# Fitting a minibinder to a C39 peptidase domain

An exposed β-strand poses a double chemical problem: a partner has to satisfy its backbone hydrogen bonds while fitting side chains to the surface around it. On this bacterial protein, which contains a C39-family cysteine peptidase domain, that surface mixes hydrophobic patches with hydroxyl groups and acids.

Target sequence: MGIKFIEQYNEKDCGPVCLAMLAKYYNKYISISKLREWSETDKEGTSLYGMVEAGRRIGINLTGVSVNDVNEIDDASLPLIAHIINEKGYYHFLIVEKIKKDKFIIIDPSEGKRKISKNYFETL

Starting 64-residue minibinder: MIEEYIRRIREAIAAGDQEEQVRLFNEVAENVTEPVPRELRRLFDQAFAGQHFLVLPVDGISDQ

Predicted complex (target, then binder):
Amino acid sequence: MGIKFIEQYNEKDCGPVCLAMLAKYYNKYISISKLREWSETDKEGTSLYGMVEAGRRIGINLTGVSVNDVNEIDDASLPLIAHIINEKGYYHFLIVEKIKKDKFIIIDPSEGKRKISKNYFETL
Amino acid sequence: MIEEYIRRIREAIAAGDQEEQVRLFNEVAENVTEPVPRELRRLFDQAFAGQHFLVLPVDGISDQ
Repeated sequence: MGIKFIEQYNEKDCGPVCLAMLAKYYNKYISISKLREWSETDKEGTSLYGMVEAGRRIGINLTGVSVNDVNEIDDASLPLIAHIINEKGYYHFLIVEKIKKDKFIIIDPSEGKRKISKNYFETL
Repeated sequence: MIEEYIRRIREAIAAGDQEEQVRLFNEVAENVTEPVPRELRRLFDQAFAGQHFLVLPVDGISDQ
């Protein structure tokens, strides 16, 4: 069962939208409005702590991990939510759904499903 | 308890101690039941801004 894409309505909703997609993957159906509330999303976006706190409220145990090399990400840890910095220097959240032929299949709330190289992901 | 976490994360950031930064993040998420103030949330965001930080499910869905 794959992850169904949900497009973000506002630029600041990438966190809640990623949470909604992940929750739906685990058969939990929570509104974006509720996820904004539980993650304490505001005009600055969603904090990393807010993401994990909202996961707890959904009933999904989320944990934070920092990796020095994106090759450390393997199939056993997917799907997951990645915290990145976009080209404009703003924090952004996206889902890494799968690894296929040495590439990541990601779901970006702003752009949809994409296949990107690990080298490109490393730059984010 | 929150003031102690603020001190510890500031020290870990100053020392460049990424393992401690992650450990503190997960410790707060797992153990603190009161509202976590904005200052502490921002310190975590600051700590992880230069890292590949991932948020992932642990052992699937927890019992509810």

The binder begins with its second and third helices against the target's Leu48 and Tyr49, and an extended tail running between the target strands that carry Val65 and Ile81. Every structure here is a prediction, and every change in binding is calculated from those models, not measured. Mutations always refer to the binder, and each mutant is compared with the baseline, the best design up to that point.

## 1. R41N

R41N is predicted to be deleterious. Arg41, on the binder's third helix, forms a salt bridge with target Glu40 and rests against Tyr49. Asparagine touches target Ser47 and Tyr49 but seems too short to reach the acid.

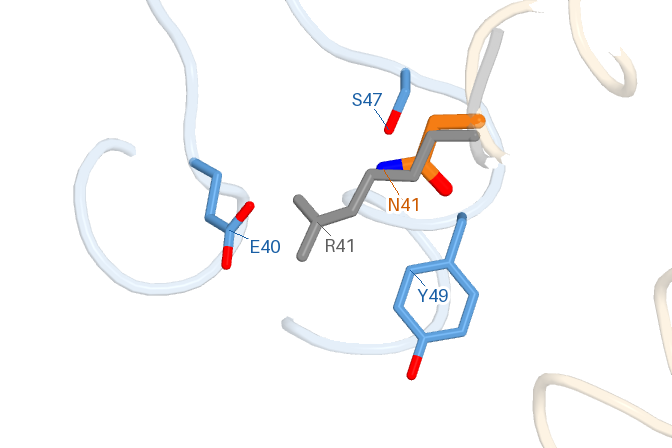
R41N near Glu40, Ser47 and Tyr49, with the old side chain gray, the new one orange and target residues blue. Dashes in these pictures mark polar contacts in a single prediction; the discussion ignores those that don't recur across predictions.

## 2. N26Q

The N26Q mutant is predicted to bind worse. From the second helix, Asn26 hydrogen-bonds to target Thr63 and the backbone of Gly64. Glutamine keeps only the Gly64 bond, suggesting that its extra methylene misplaces the amide.

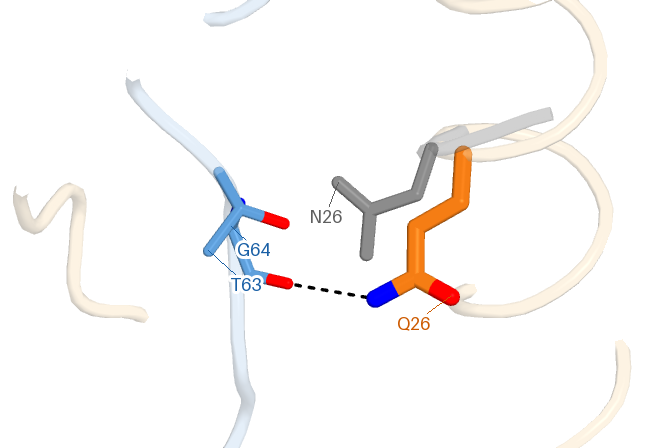
N26Q beside target Thr63 and Gly64.

## 3. V28E/S62E

Together, V28E and S62E are predicted to be strongly deleterious, with no reliable bound structure. Binder Val28 had leaned on target Tyr49, while Ser62 in the tail had no stable partner. A charge may sit poorly against that ring, but either mutation could be responsible.

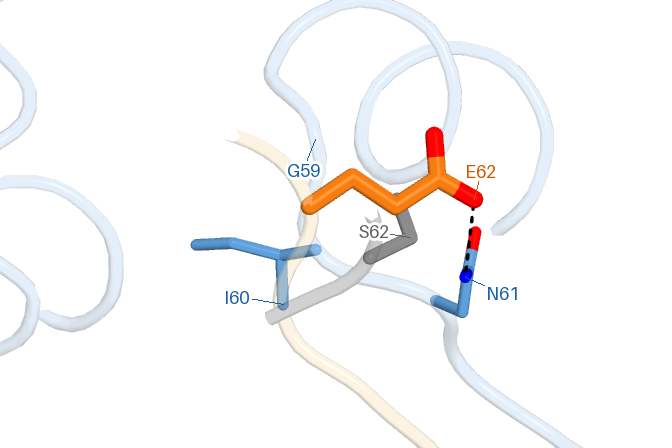
S62E near target Gly59, Ile60 and Asn61.

## 4. N26Q/D45V

N26Q/D45V is predicted to bind far worse, and its placement is uncertain. Asp45, on the third helix, had touched target Ser47 and hydrogen-bonded to the Leu48 backbone, which valine's side chain cannot do. N26Q alone was milder, so D45V probably adds to the damage.

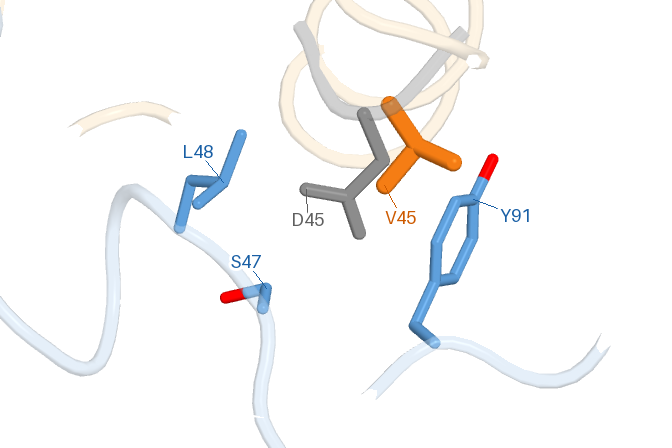
D45V overlaid on the earlier pose, with target Ser47, Leu48 and Tyr91.

## 5. N26L

N26L is predicted to be highly deleterious. Leucine touches target Thr63 but forms neither of asparagine's hydrogen bonds, and binder Phe25 leaves target Gly64. Similar bulk appears to be no substitute for an amide beside exposed backbone.

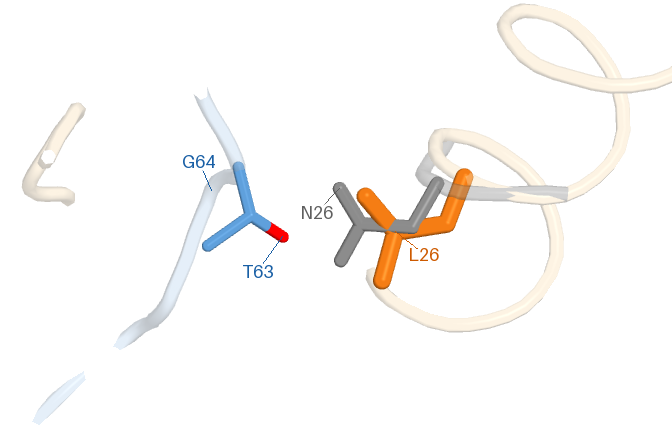
N26L next to target Thr63 and Gly64.

## 6. V22I/D45I

Predicted binding is much worse for V22I/D45I, which yields no trustworthy pose. The pair enlarges binder Val22, which lay against target Ser66, and removes the Asp45 carboxylate that bonded to the Leu48 backbone. Their separate effects are unknown.

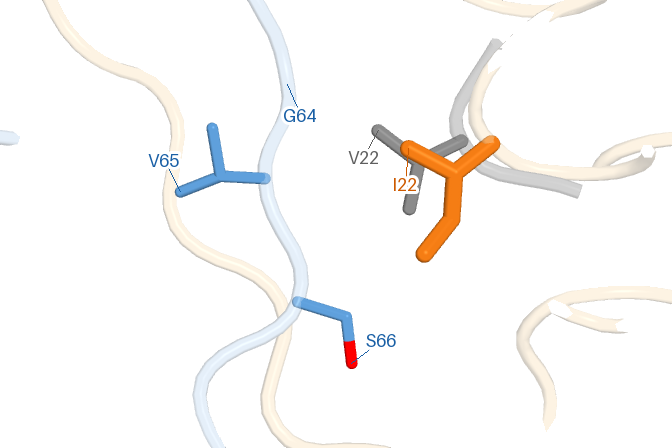
V22I by target Gly64, Val65 and Ser66.

## 7. R41Q

R41Q is predicted to be beneficial and becomes the baseline. Glutamine trades the salt bridge for hydrogen bonds to target Glu40 and Ser47 while staying against Tyr49. One methylene longer than asparagine, it apparently has the reach to link these polar groups, so a positive charge is not required.

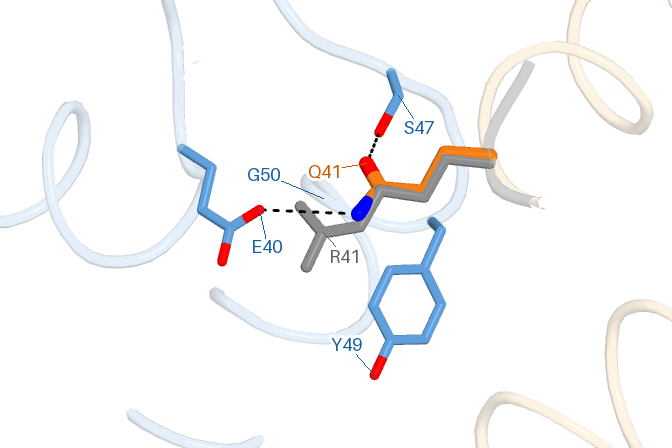
R41Q among target Glu40, Ser47, Tyr49 and Gly50.

## 8. F44I

F44I is predicted to bind worse. Phe44, on the third helix, only grazes target Leu48, whereas isoleucine sits firmly against it, and binder Arg42 gains a salt bridge to target Glu44. These gains leave the result unexplained.

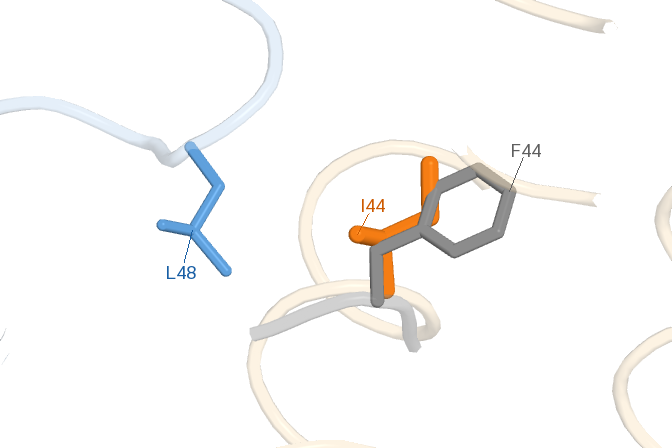
F44I alongside target Leu48.

## 9. R38F/D45S

The R38F/D45S pair is predicted to be severely deleterious. Binder Arg38 had bonded to the target's Glu40 backbone and paired with Asp42; phenylalanine finds no lasting contact. Ser45 gives up target Ser47 and Leu48, merely brushing Tyr91, and binder Gln41 releases Glu40. The polar network comes apart, though neither mutation can be singled out.

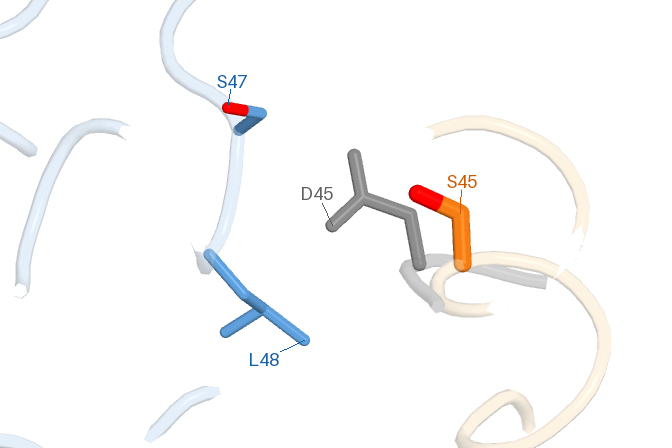
D45S with target Ser47 and Leu48.

## 10. Q41Y

With Q41Y, the binder is predicted to bind worse. Tyrosine lies against target Glu40, Ser47 and Tyr49 and still hydrogen-bonds to Glu40, but the bond to Ser47 disappears. Of the residues tried here, only glutamine makes both bonds, which may explain its advantage.

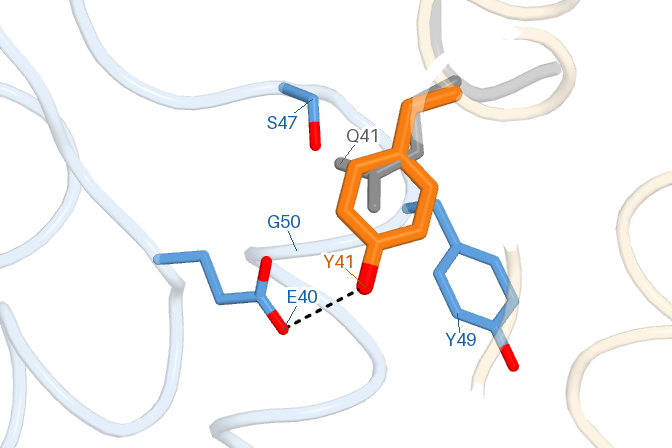
Q41Y amid target Glu40, Ser47, Tyr49 and Gly50.

## 11. A29W

A29W is predicted to be strongly deleterious. Ala29, on the second helix, touches target Tyr49, and tryptophan extends that contact to Val52 and Arg56. Meanwhile, binder Asn26 loses its hydrogen bonds and Phe25 leaves target Gly64. The large ring probably wedges the helix away from the target strand.

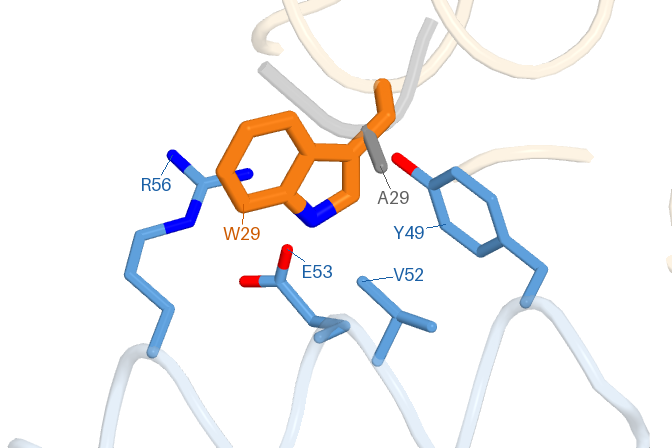
A29W facing target Tyr49, Val52, Glu53 and Arg56.

## 12. L54F/V55A

L54F/V55A is predicted to bind better and is carried forward. Previously, binder Leu54 paired its backbone with target Val65, and Val55 with Ile81. Now the strand slides by one residue. Phe54 takes Phe53's former place against target Leu48, Gly64, Val65 and Ser66, pairing with His83, while Ala55 pairs with Val65 and touches Leu80.

The shift brings binder Phe53 to target Val67, Ile73 and Phe121, and Leu56 to Met51, although Gln51 loses its bond to target Ser66. A better match of side chains to hydrophobic patches plausibly explains the gain, which belongs to the mutations jointly.

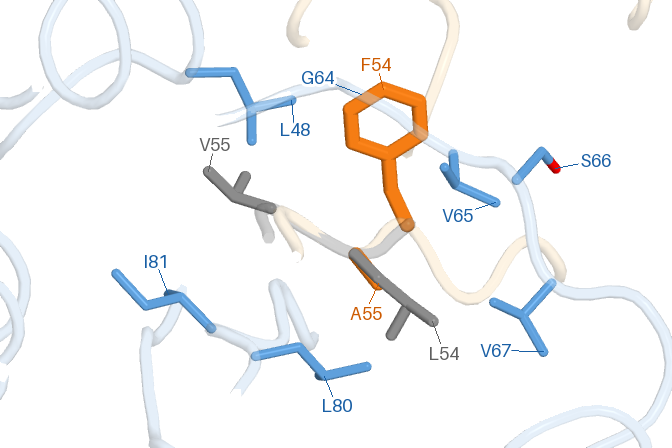
L54F/V55A with target Leu48, Gly64 through Val67, Leu80 and Ile81.

## 13. V36W

The V36W mutant is predicted to bind far worse. Both side chains touch target Tyr49 from the loop before the third helix. With tryptophan, however, binder Phe25 loses Tyr49, Gln41 loses its Glu40 bond and Phe53 unpairs from Val67. The added bulk seems to unseat other parts of the interface.

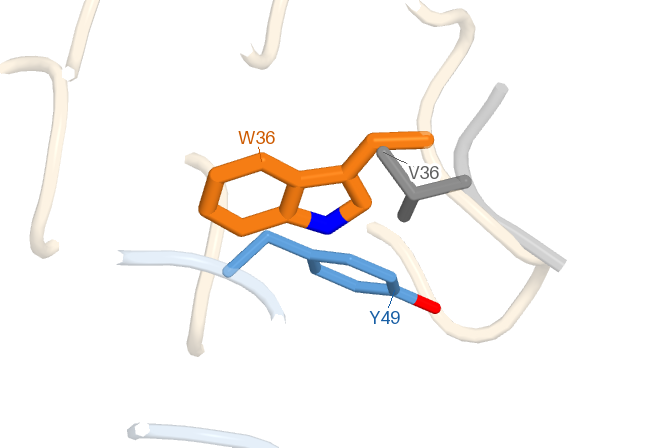
V36W against target Tyr49.

## 14. D45L/F53L

D45L/F53L is predicted to be highly deleterious. Leu45 touches target Tyr91 instead of Ser47 and lacks aspartate's bond to the Leu48 backbone. Leu53 retains target Val67 and Phe121 but not Ile73. Either loss could contribute.

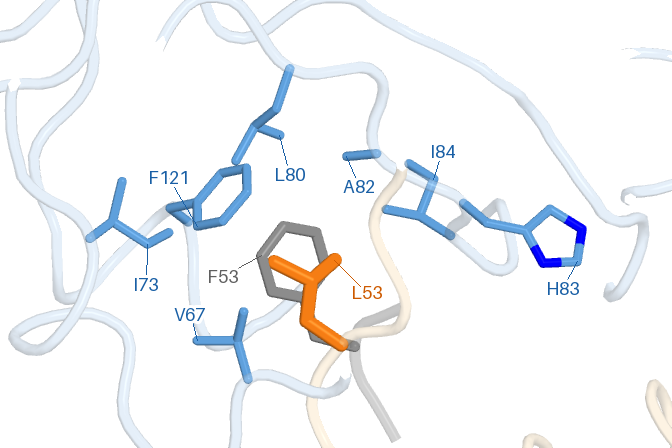
F53L near target Val67, Ile73, Ala82 and Phe121.

## 15. S62T

S62T is predicted to be neutral, and the baseline keeps serine. Both residues hydrogen-bond to target Lys28 and Gly59 through their own backbone, so an added methyl group presumably matters little.

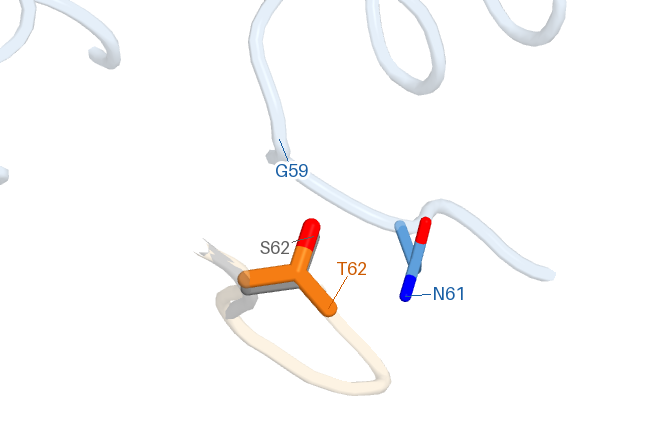
S62T near target Gly59 and Asn61.

## 16. F48D/F53Q

F48D/F53Q is predicted to bind worse. On the third helix, Asp48 keeps phenylalanine's contact with target Leu48 and adds a hydrogen bond to His83. Gln53 preserves the backbone pairing with target Val67 but no longer packs against Val67, Ile73 or Phe121. Lost hydrophobic contact may outweigh the new bond, though the mutations are not tested separately.

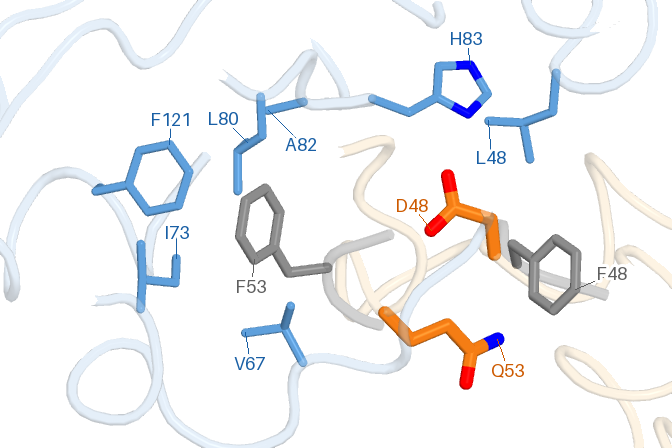
F48D/F53Q with target Leu48, Val67, Ile73, His83 and Phe121.

## 17. Q51H

Q51H is predicted to be beneficial, giving a new baseline. Since the strand shifted, Gln51 in the preceding loop has had no consistent partner. Histidine both rests against target Ser66 and hydrogen-bonds to it, perhaps because its ring presents a polar group more rigidly. Binder His52 also gains a bond to target Glu122, and Val58 pairs with Pro79.

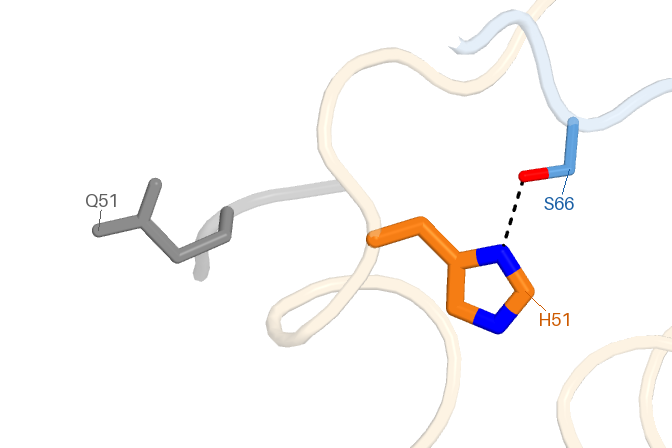
Q51H beside target Ser66, with the old binder overlaid on the new pose.

## 18. H52M/L56M

For H52M/L56M, predicted binding is far worse. Binder His52 had contacted target Asn68 and Glu122, while Leu56 nestled among Leu48, Met51, Val52 and Leu62. The strand slips again: Met52 occupies Phe54's site, Met56 moves to target Leu22, Tyr26, Ile60 and Leu62, and His51 leaves Ser66. Together, the flexible methionines appear to favor a poorer alignment.

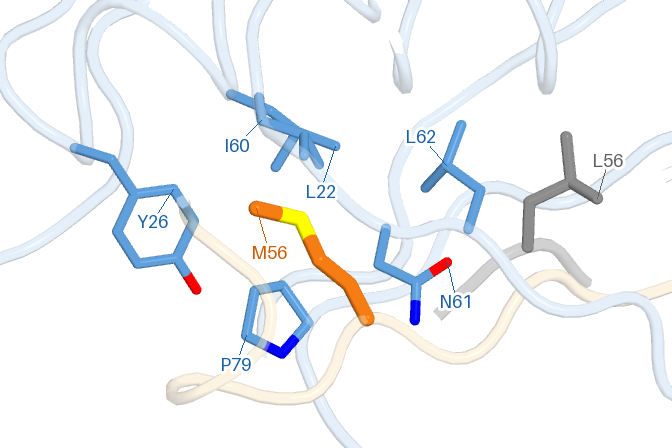
L56M near target Leu22, Tyr26, Ile60 and Leu62, with the old binder overlaid on the new pose.

## 19. F53M

F53M is predicted to be deleterious. Phenylalanine reaches target Val67, Ile73, Ala82, Ile84 and Phe121, whereas methionine touches just Val67 and Val70. Backbone pairing survives, but binder His52 lets go of target Asn68 and Glu122. Like leucine and glutamine, methionine seems unable to fill this pocket as the ring does.

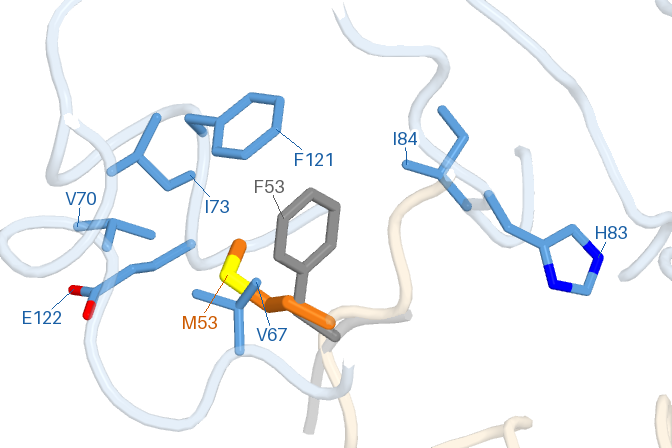
F53M among target Val67, Val70, Ile73, Ile84 and Phe121.

## What this target wants

The best design is mutant 17, which carries R41Q/Q51H/L54F/V55A. It is predicted to bind far better than the starting binder, with a confidently modelled interface.

Final sequence: MIEEYIRRIREAIAAGDQEEQVRLFNEVAENVTEPVPRELQRLFDQAFAGHHFFALPVDGISDQ

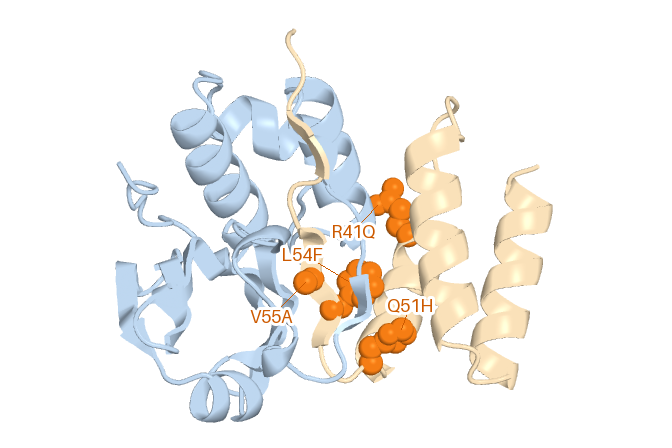
The final complex, with the target pale blue, the binder pale orange and side chains changed from the start as orange spheres.

The predictions favor a binder strand that pairs with the target backbone on both sides and keeps its side chains in register. Phe53 fills the pocket around target Val67, Ile73 and Phe121, Phe54 covers Leu48 and Gly64, a small Ala55 sits by Leu80, and Leu56 meets Met51 and Leu62. Just before the strand, His51 and His52 supply hydrogen bonds to target Ser66 and Glu122.

On the helices, the models prefer polar groups with the appropriate reach: Asn26 for the target's Gly64 backbone and Gln41 for Glu40 and Ser47. Arg38, facing target Glu40 and Asp42, and Asp45, at the Leu48 backbone, also look worth keeping, although they were only changed alongside other residues. Binder Phe25, Val28 and Val36 provide the hydrophobic cover for target Tyr49.

The predictions argue against tryptophan at binder positions 29 and 36, hydrophobic replacements for the side chains that bond to target backbone, and giving up the ring at position 53. They favor a new contact mainly when the existing hydrogen bonds and packing can survive or be replaced.